Interviewer: The target is a MarR family transcriptional regulator from Acetobacteraceae. Its site mixes charged side chains with histidines, prolines and exposed backbone. How can a nanobody cover the nonpolar parts without stranding the polar ones?

The target sequence is: MVVHNGRNTRHDSPQSVALSLHAHAEAVAALHLTGLRRQFEAIRDIFGQDPPHRSREGLWVALEVLLAHLRGEQIAQRDLVVRANGLLSAPTLSRVVVALERQGLVTSKLAPGHARLKVLHPTKRALDILTARAEEAFGDFAKIMVSLEERLANKTEQPIEDGHPP

The starting nanobody is: QVQLVESGGGLVQAGGSLRLSCAASGFTDDLYHMYWYRQAPGKEREWVAAINIYTDSTRYADSVKGRFTISRDNAKNTVYLQMNSLKPEDTAVYYCNVWIYIDDYTSDNYWGQGTQVTVSA

Designer: It must match shape while replacing the hydrogen bonds that water supplies. All structures and binding effects here are computed, not measured. Numbering is sequential along each chain, not by antibody convention, and every mutation is in the nanobody.

Interviewer: We begin with Tyr105 to His, Ser107 to Asp and Asn109 to Thr. What happens?

Designer: In this stretch of CDR3, Tyr105 rests on target Gly104 and Arg125, Ser107 hydrogen-bonds to target Thr107, His121 and Pro122, and Asn109 meets target Lys109. Predicted affinity decreases sharply, leaving no reliable pose. Burying a charge at 107 may be costly.

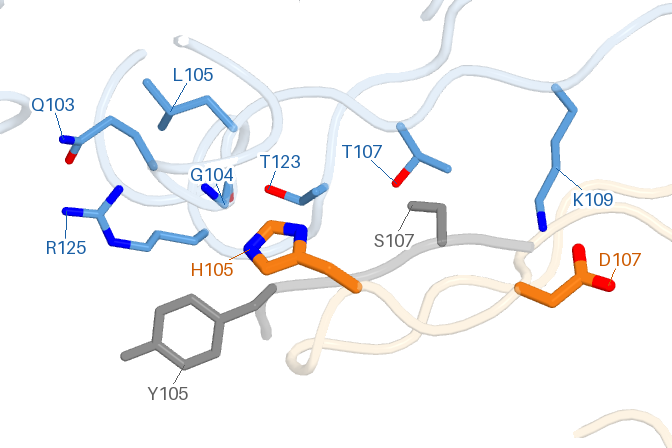
Ser107 to Asp and Tyr105 to His are overlaid on the starting pose near target Thr107 and Arg125, with old side chains gray, new ones orange and target residues blue. Each close-up shows one of several predicted models, with close polar atoms joined by dashes; the discussion ignores those that don't recur across predictions.

Interviewer: What about Tyr35 to Arg, Arg59 to Lys and Asp104 to Trp?

Designer: Tyr35, in CDR1, grazes target Gly72 and Glu73. Arg59, in CDR2, forms a salt bridge with that glutamate, and Asp104 in CDR3 pairs backbones with target Arg125. The variant scores far below the start and has no trustworthy placement, so the cause stays unclear.

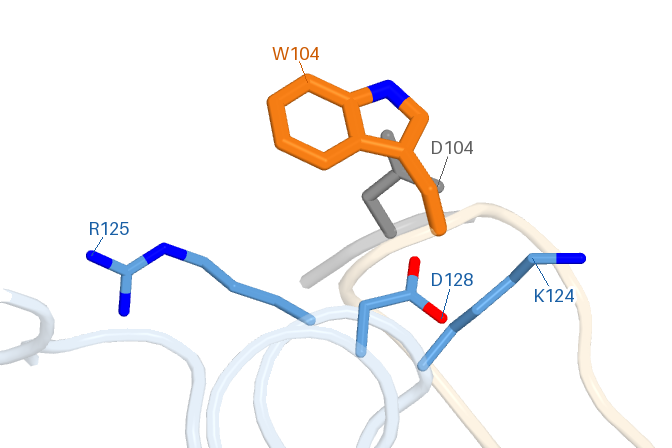
Asp104 to Trp is overlaid on the starting pose beside target Lys124, Arg125 and Asp128.

Interviewer: And Asp103 to Lys with Asp108 to Pro, both in CDR3?

Designer: Asp103 brushes target Lys124, while Asp108 makes a salt bridge to target Lys109. Predicted binding is greatly reduced, with no dependable pose. Removing two acids near lysines probably spoils the charge match, and proline may distort the loop.

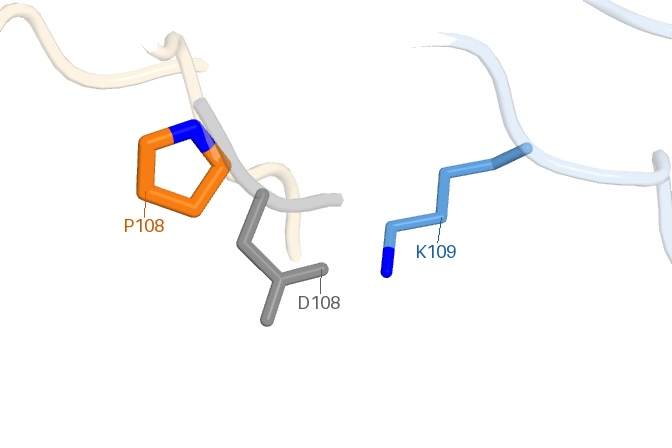
Asp108 to Pro is overlaid on the starting pose beside target Lys109.

Interviewer: This step combines Asp30 to Glu, Tyr101 to Ile and Ser107 to Arg.

Designer: Asp30, in CDR1, skims target Lys124. Tyr101, in CDR3, hydrogen-bonds to target His69 and lies along His121, Thr123 and Lys124; Ser107 also bonds to that His121. The set is expected to hurt badly, and its placement is uncertain. Isoleucine lacks tyrosine's reach and hydroxyl, while arginine may crowd serine's spot.

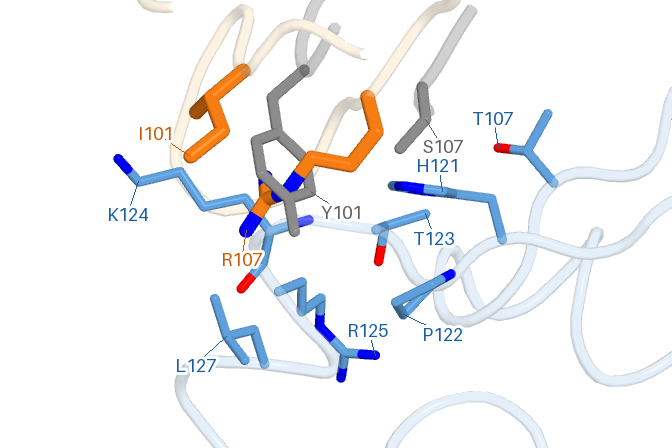
Ser107 to Arg and Tyr101 to Ile are overlaid on the starting pose near target Thr107, His121 and Lys124.

Interviewer: How do Ala50 to Thr, Tyr105 to Ser and Asn109 to Tyr fare?

Designer: Ala50, in CDR2, sits against target Gly72, Tyr105 against target Gly104 and Arg125, and Asn109 against target Lys109. Predicted affinity increases, and all three enter the current lead. Tyr109 rests on target Pro112 and hydrogen-bonds to His121, while Thr50 and Ser105 make only glancing contact. Rings pack well on proline, so Tyr109 is the plausible contributor, though it is not isolated.

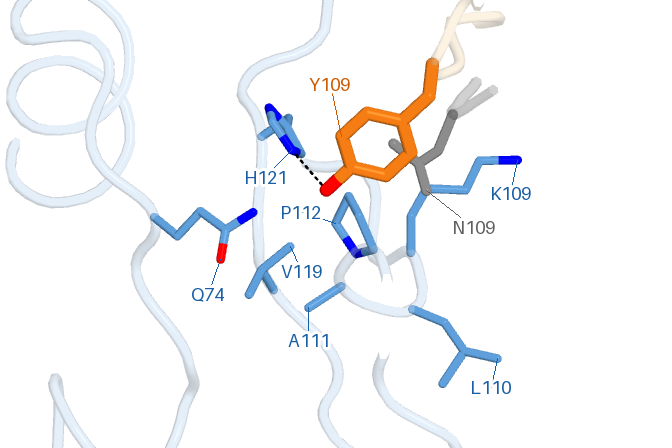
Asn109 to Tyr is shown near target Lys109, Pro112 and His121.

Interviewer: From there, what of Arg59 to Leu and Trp99 to Gln?

Designer: Arg59 leans on target Glu73, and Trp99 in CDR3 covers target Lys109 and His121. This scores far below the current lead. Leu59 touches target Arg71 and Glu73, and Gln99 hydrogen-bonds to target His121. That bond probably cannot replace tryptophan's broad surface.

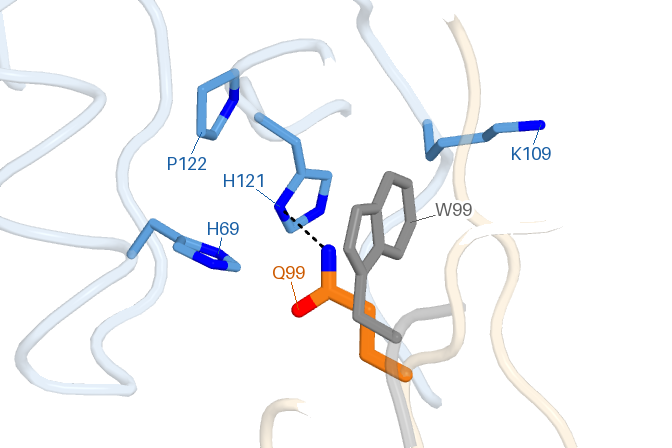
Trp99 to Gln is shown near target Lys109 and His121.

Interviewer: Suppose CDR1 takes Asp30 to Asn and His33 to Asn.

Designer: Asp30 now forms a salt bridge with target Lys124, and His33 hydrogen-bonds to the backbone of target His69, Leu70 and Gly72. Predicted binding is essentially unchanged, so neither is kept. Asn30 loses steady contact and Asn33 retains only the His69 bond. The nanobody's Asn52 and Thr55 gain bonds to that target backbone, perhaps compensating.

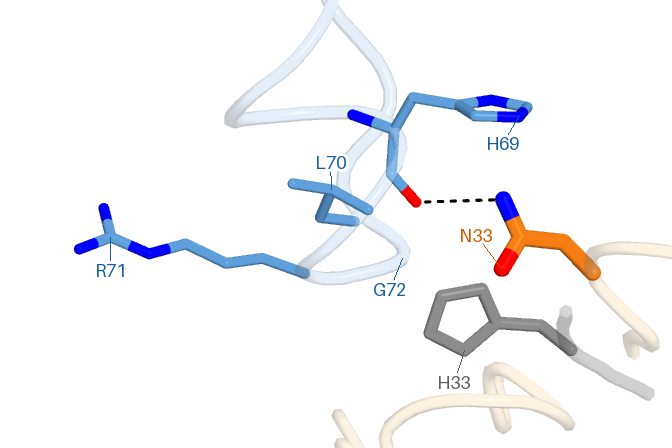
His33 to Asn is shown beside target His69, Leu70, Arg71 and Gly72.

Interviewer: What follows from Tyr101 to Arg and Asp104 to Lys?

Designer: Tyr101 hydrogen-bonds to target His69 and Pro122 and contacts Lys124. Asp104 pairs with the backbone of target Lys124 and Arg125, close to the like-charged Asp128. Predicted affinity decreases steeply, and no credible pose emerges. Any relief near Asp128 may be outweighed by bringing positive charges toward Lys124 and Arg125.

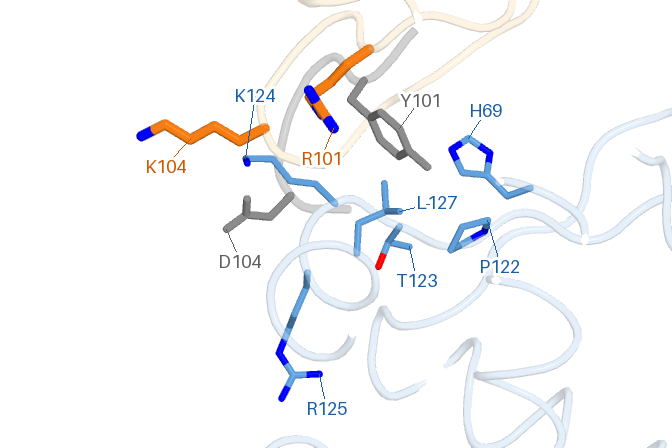
Tyr101 to Arg and Asp104 to Lys are shown near target His69, Lys124 and Arg125.

Interviewer: Then Trp99 to Asn with Tyr109 to Ile?

Designer: Both rings meet target His121, with Trp99 also on target Lys109 and Tyr109 on target Pro112. The pair is expected to hurt severely, with no reliable docking. Smaller side chains likely leave these strands poorly covered.

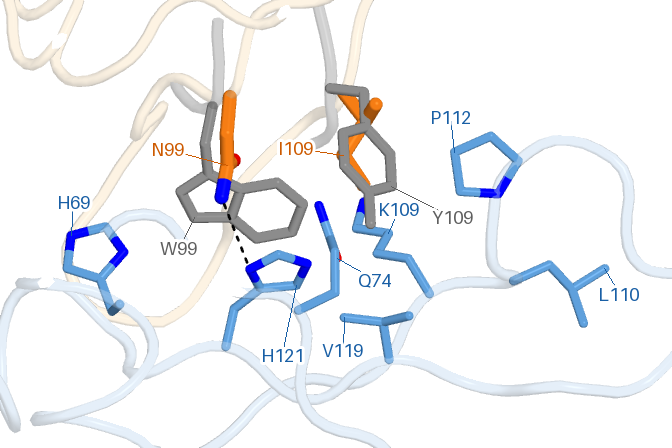
Tyr109 to Ile and Trp99 to Asn are shown near target Lys109, Pro112 and His121.

Interviewer: How about Asp30 to Asn with Ser107 to Gly?

Designer: Asp30 has its salt bridge to target Lys124, while Ser107 now only brushes target Thr107 and Lys109. Predicted binding is improved, and both join the current lead. The new residues make little contact, but the nanobody's Tyr32 gains a hydrogen bond to target Lys124, and its Tyr101 settles against target Pro122. Glycine may let CDR3 relax, although the direct contacts don't explain the gain.

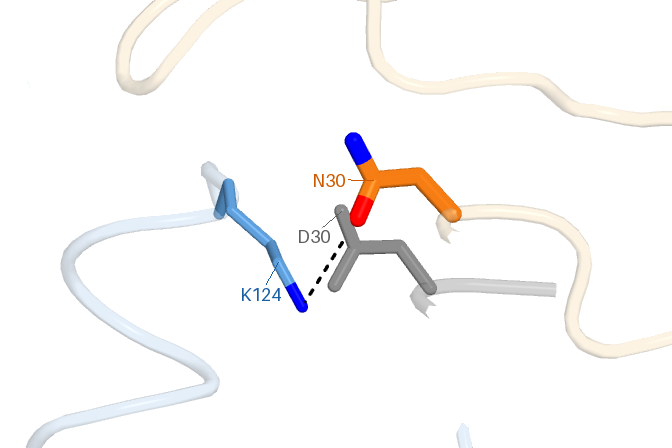
Asp30 to Asn is shown beside target Lys124.

Interviewer: Consider Tyr35 to His, Tyr101 to Pro and Tyr109 to Arg.

Designer: Tyr35 touches target Gly72, Tyr101 spans target His69 and Pro122 through Lys124, and Tyr109 hydrogen-bonds to target Gln74 and His121. The variant scores well below the current lead, without a convincing pose. Losing three tyrosines probably strips away too much packing.

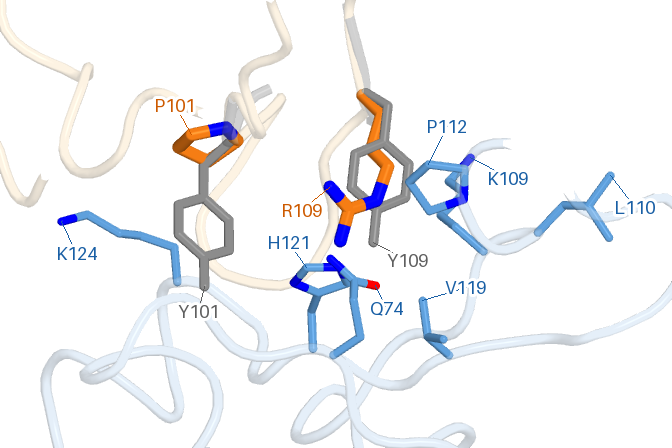
Tyr101 to Pro and Tyr109 to Arg are overlaid on the lead's pose near target Pro112, His121 and Lys124.

Interviewer: And Asn52 to Leu, Asp104 to Gln and Tyr109 to Arg?

Designer: Asn52, in CDR2, grazes target Leu70. Asp104 holds its backbone pairing, and Tyr109 links target Gln74 and His121. Predicted binding is much reduced. Leu52 meets target Arg71 and Gly72, but Gln104 loses the pairing and Arg109 keeps only target Pro112. Those missing hydrogen bonds may account for the drop.

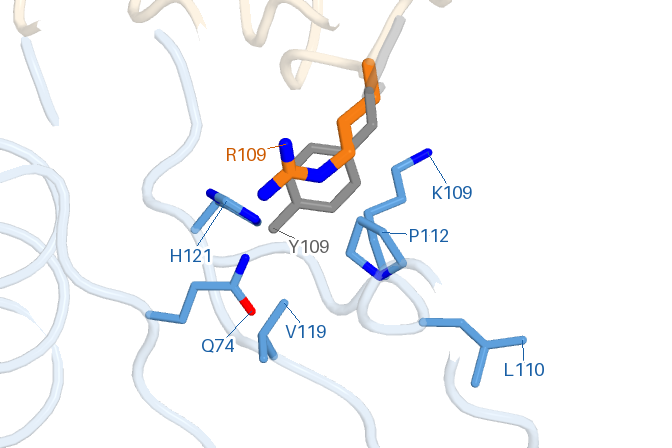
Tyr109 to Arg is shown near target Gln74, Pro112 and His121.

Interviewer: What do His33 to Asn, Thr50 to Ala and Ser105 to Tyr do?

Designer: His33 bonds to the target backbone around Leu70, Thr50 skims target Gly72, and Ser105 lightly meets target Thr107 and Thr123. The combination is expected to help and becomes the current lead. Asn33 hydrogen-bonds to target His69 through backbone and side chain, Ala50 remains marginal, and Tyr105 again covers target Gly104 and Arg125. That restored packing may contribute, suggesting that the earlier gain did not depend on Thr50 or Ser105.

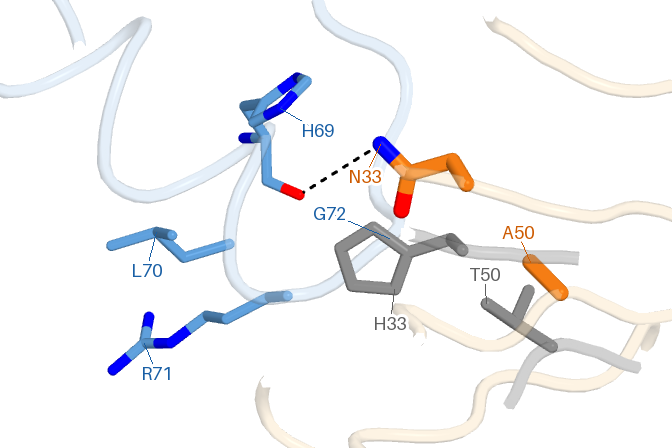
His33 to Asn and Thr50 to Ala are shown beside target His69 through Gly72.

Interviewer: Now Tyr32 to Phe with Arg59 to Pro.

Designer: Tyr32, in CDR1, lies against target His69, Lys124 and Leu127, and Arg59 against target Glu73. Predicted affinity holds about level, and the lead stands. Phe32 contacts target His69, Leu70 and Leu127, while Pro59 rests on target Arg71 through Glu73. Packing seems sufficient here, without the hydroxyl or the charge.

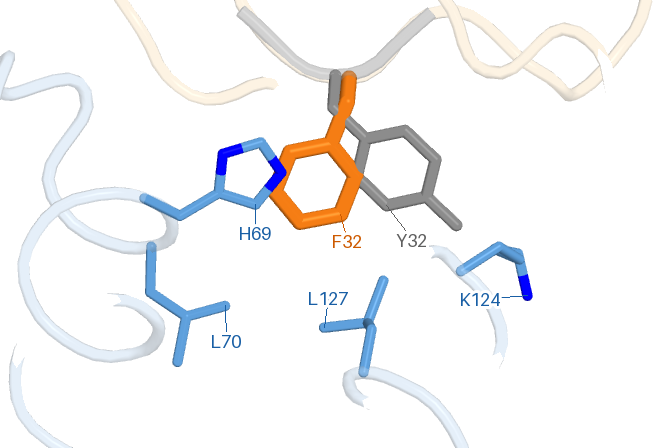
Tyr32 to Phe is shown near target His69, Leu70, Lys124 and Leu127.

Interviewer: What about Tyr35 to Asn, Asn52 to Lys and Asp104 to Ile?

Designer: Tyr35 now rests on target Gln74, Asn52 bonds to target His69's backbone, and Asp104 pairs with target Lys124 and Arg125. Predicted affinity decreases markedly. Asn35 loses steady contact, and Lys52 shifts to target Arg71. Ile104 keeps the backbone bonds, so the trouble may be lost packing, a disturbed grip around His69 or the missing negative charge.

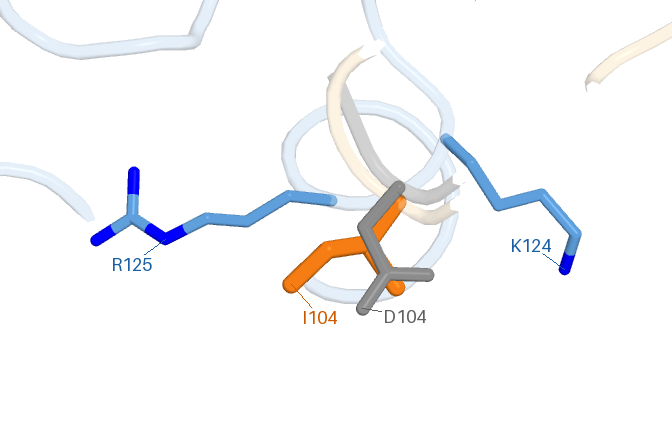
Asp104 to Ile is shown beside target Lys124 and Arg125.

Interviewer: And Asp29 to Glu, Ile53 to Val and Ser57 to Ala?

Designer: Asp29 in CDR1 and Ile53 in CDR2 lack steady target contacts; Ser57 in CDR2 touches target Arg71. This scores about even with the current lead and is not adopted. Ala57 keeps that contact and the others still make none, as might be expected of conservative changes at the rim.

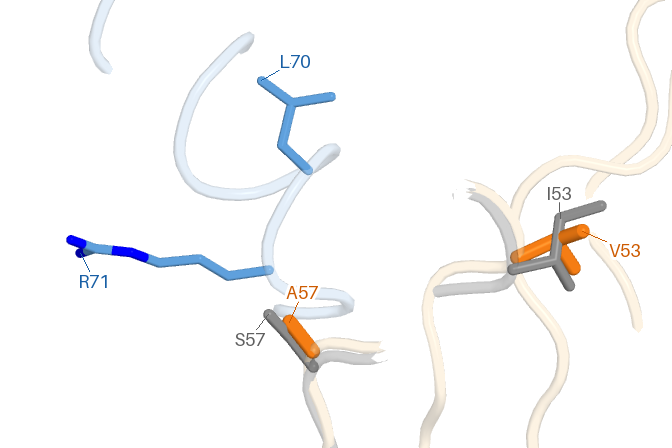
Ser57 to Ala and Ile53 to Val are shown near target Leu70 and Arg71.

Interviewer: How do Arg59 to Asp, Asn97 to Gln and Tyr101 to Ala turn out?

Designer: Arg59 meets target Glu73, Asn97 in CDR3 touches target Pro112, and Tyr101 bridges target His69 and Pro122 through Lys124. Predicted binding is drastically reduced, with no dependable pose. Alanine probably leaves a cavity, and Asp59 may repel the glutamate.

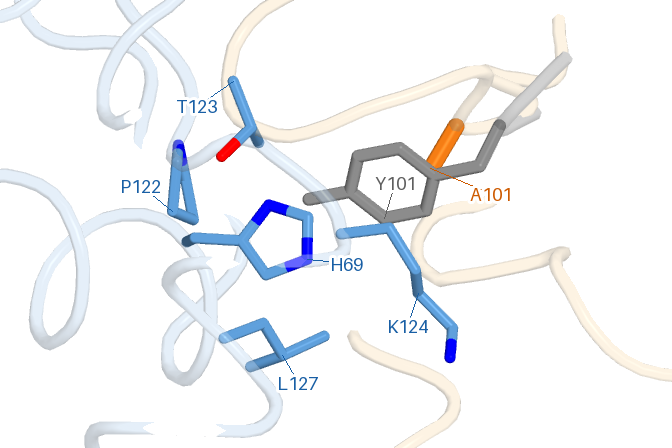
Tyr101 to Ala is overlaid on the lead's pose near target His69, Pro122 and Lys124.

Interviewer: Which design comes out ahead overall?

Designer: The current lead, carrying Asp30 to Asn, His33 to Asn, Ser107 to Gly and Asn109 to Tyr. Its predicted binding is far above the start's, with a confidently modelled interface.

Its sequence is: QVQLVESGGGLVQAGGSLRLSCAASGFTDNLYNMYWYRQAPGKEREWVAAINIYTDSTRYADSVKGRFTISRDNAKNTVYLQMNSLKPEDTAVYYCNVWIYIDDYTGDYYWGQGTQVTVSA

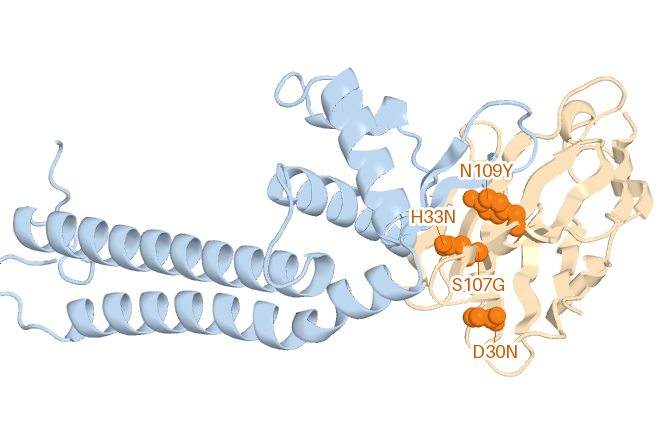
The final complex shows the target in pale blue and the nanobody in pale orange, with side chains that differ from the start as orange spheres.

Interviewer: So what does this target want?

Designer: The predictions favor an aromatic CDR3: Trp99 over target Lys109 and His121, Tyr101 between target His69 and Lys124, and Tyr109 on target Pro112, bonding to Gln74 and His121. Around these, they favor nanobody Asp108 opposite target Lys109, Asp104 against the backbone of target Lys124 and Arg125, and a tiny residue at 107. Near target His69 and Leu70, the nanobody's Asn33, Asn52 and Thr55 supply small polar groups, while its Tyr35 covers target Gln74.

Binder positions 29, 32, 53 and 57 appear to tolerate conservative changes. The predictions argue against removing the central rings, charging position 107 or adding positive charge opposite the target's lysines. Since mutations always came in groups, each single-position preference remains an inference.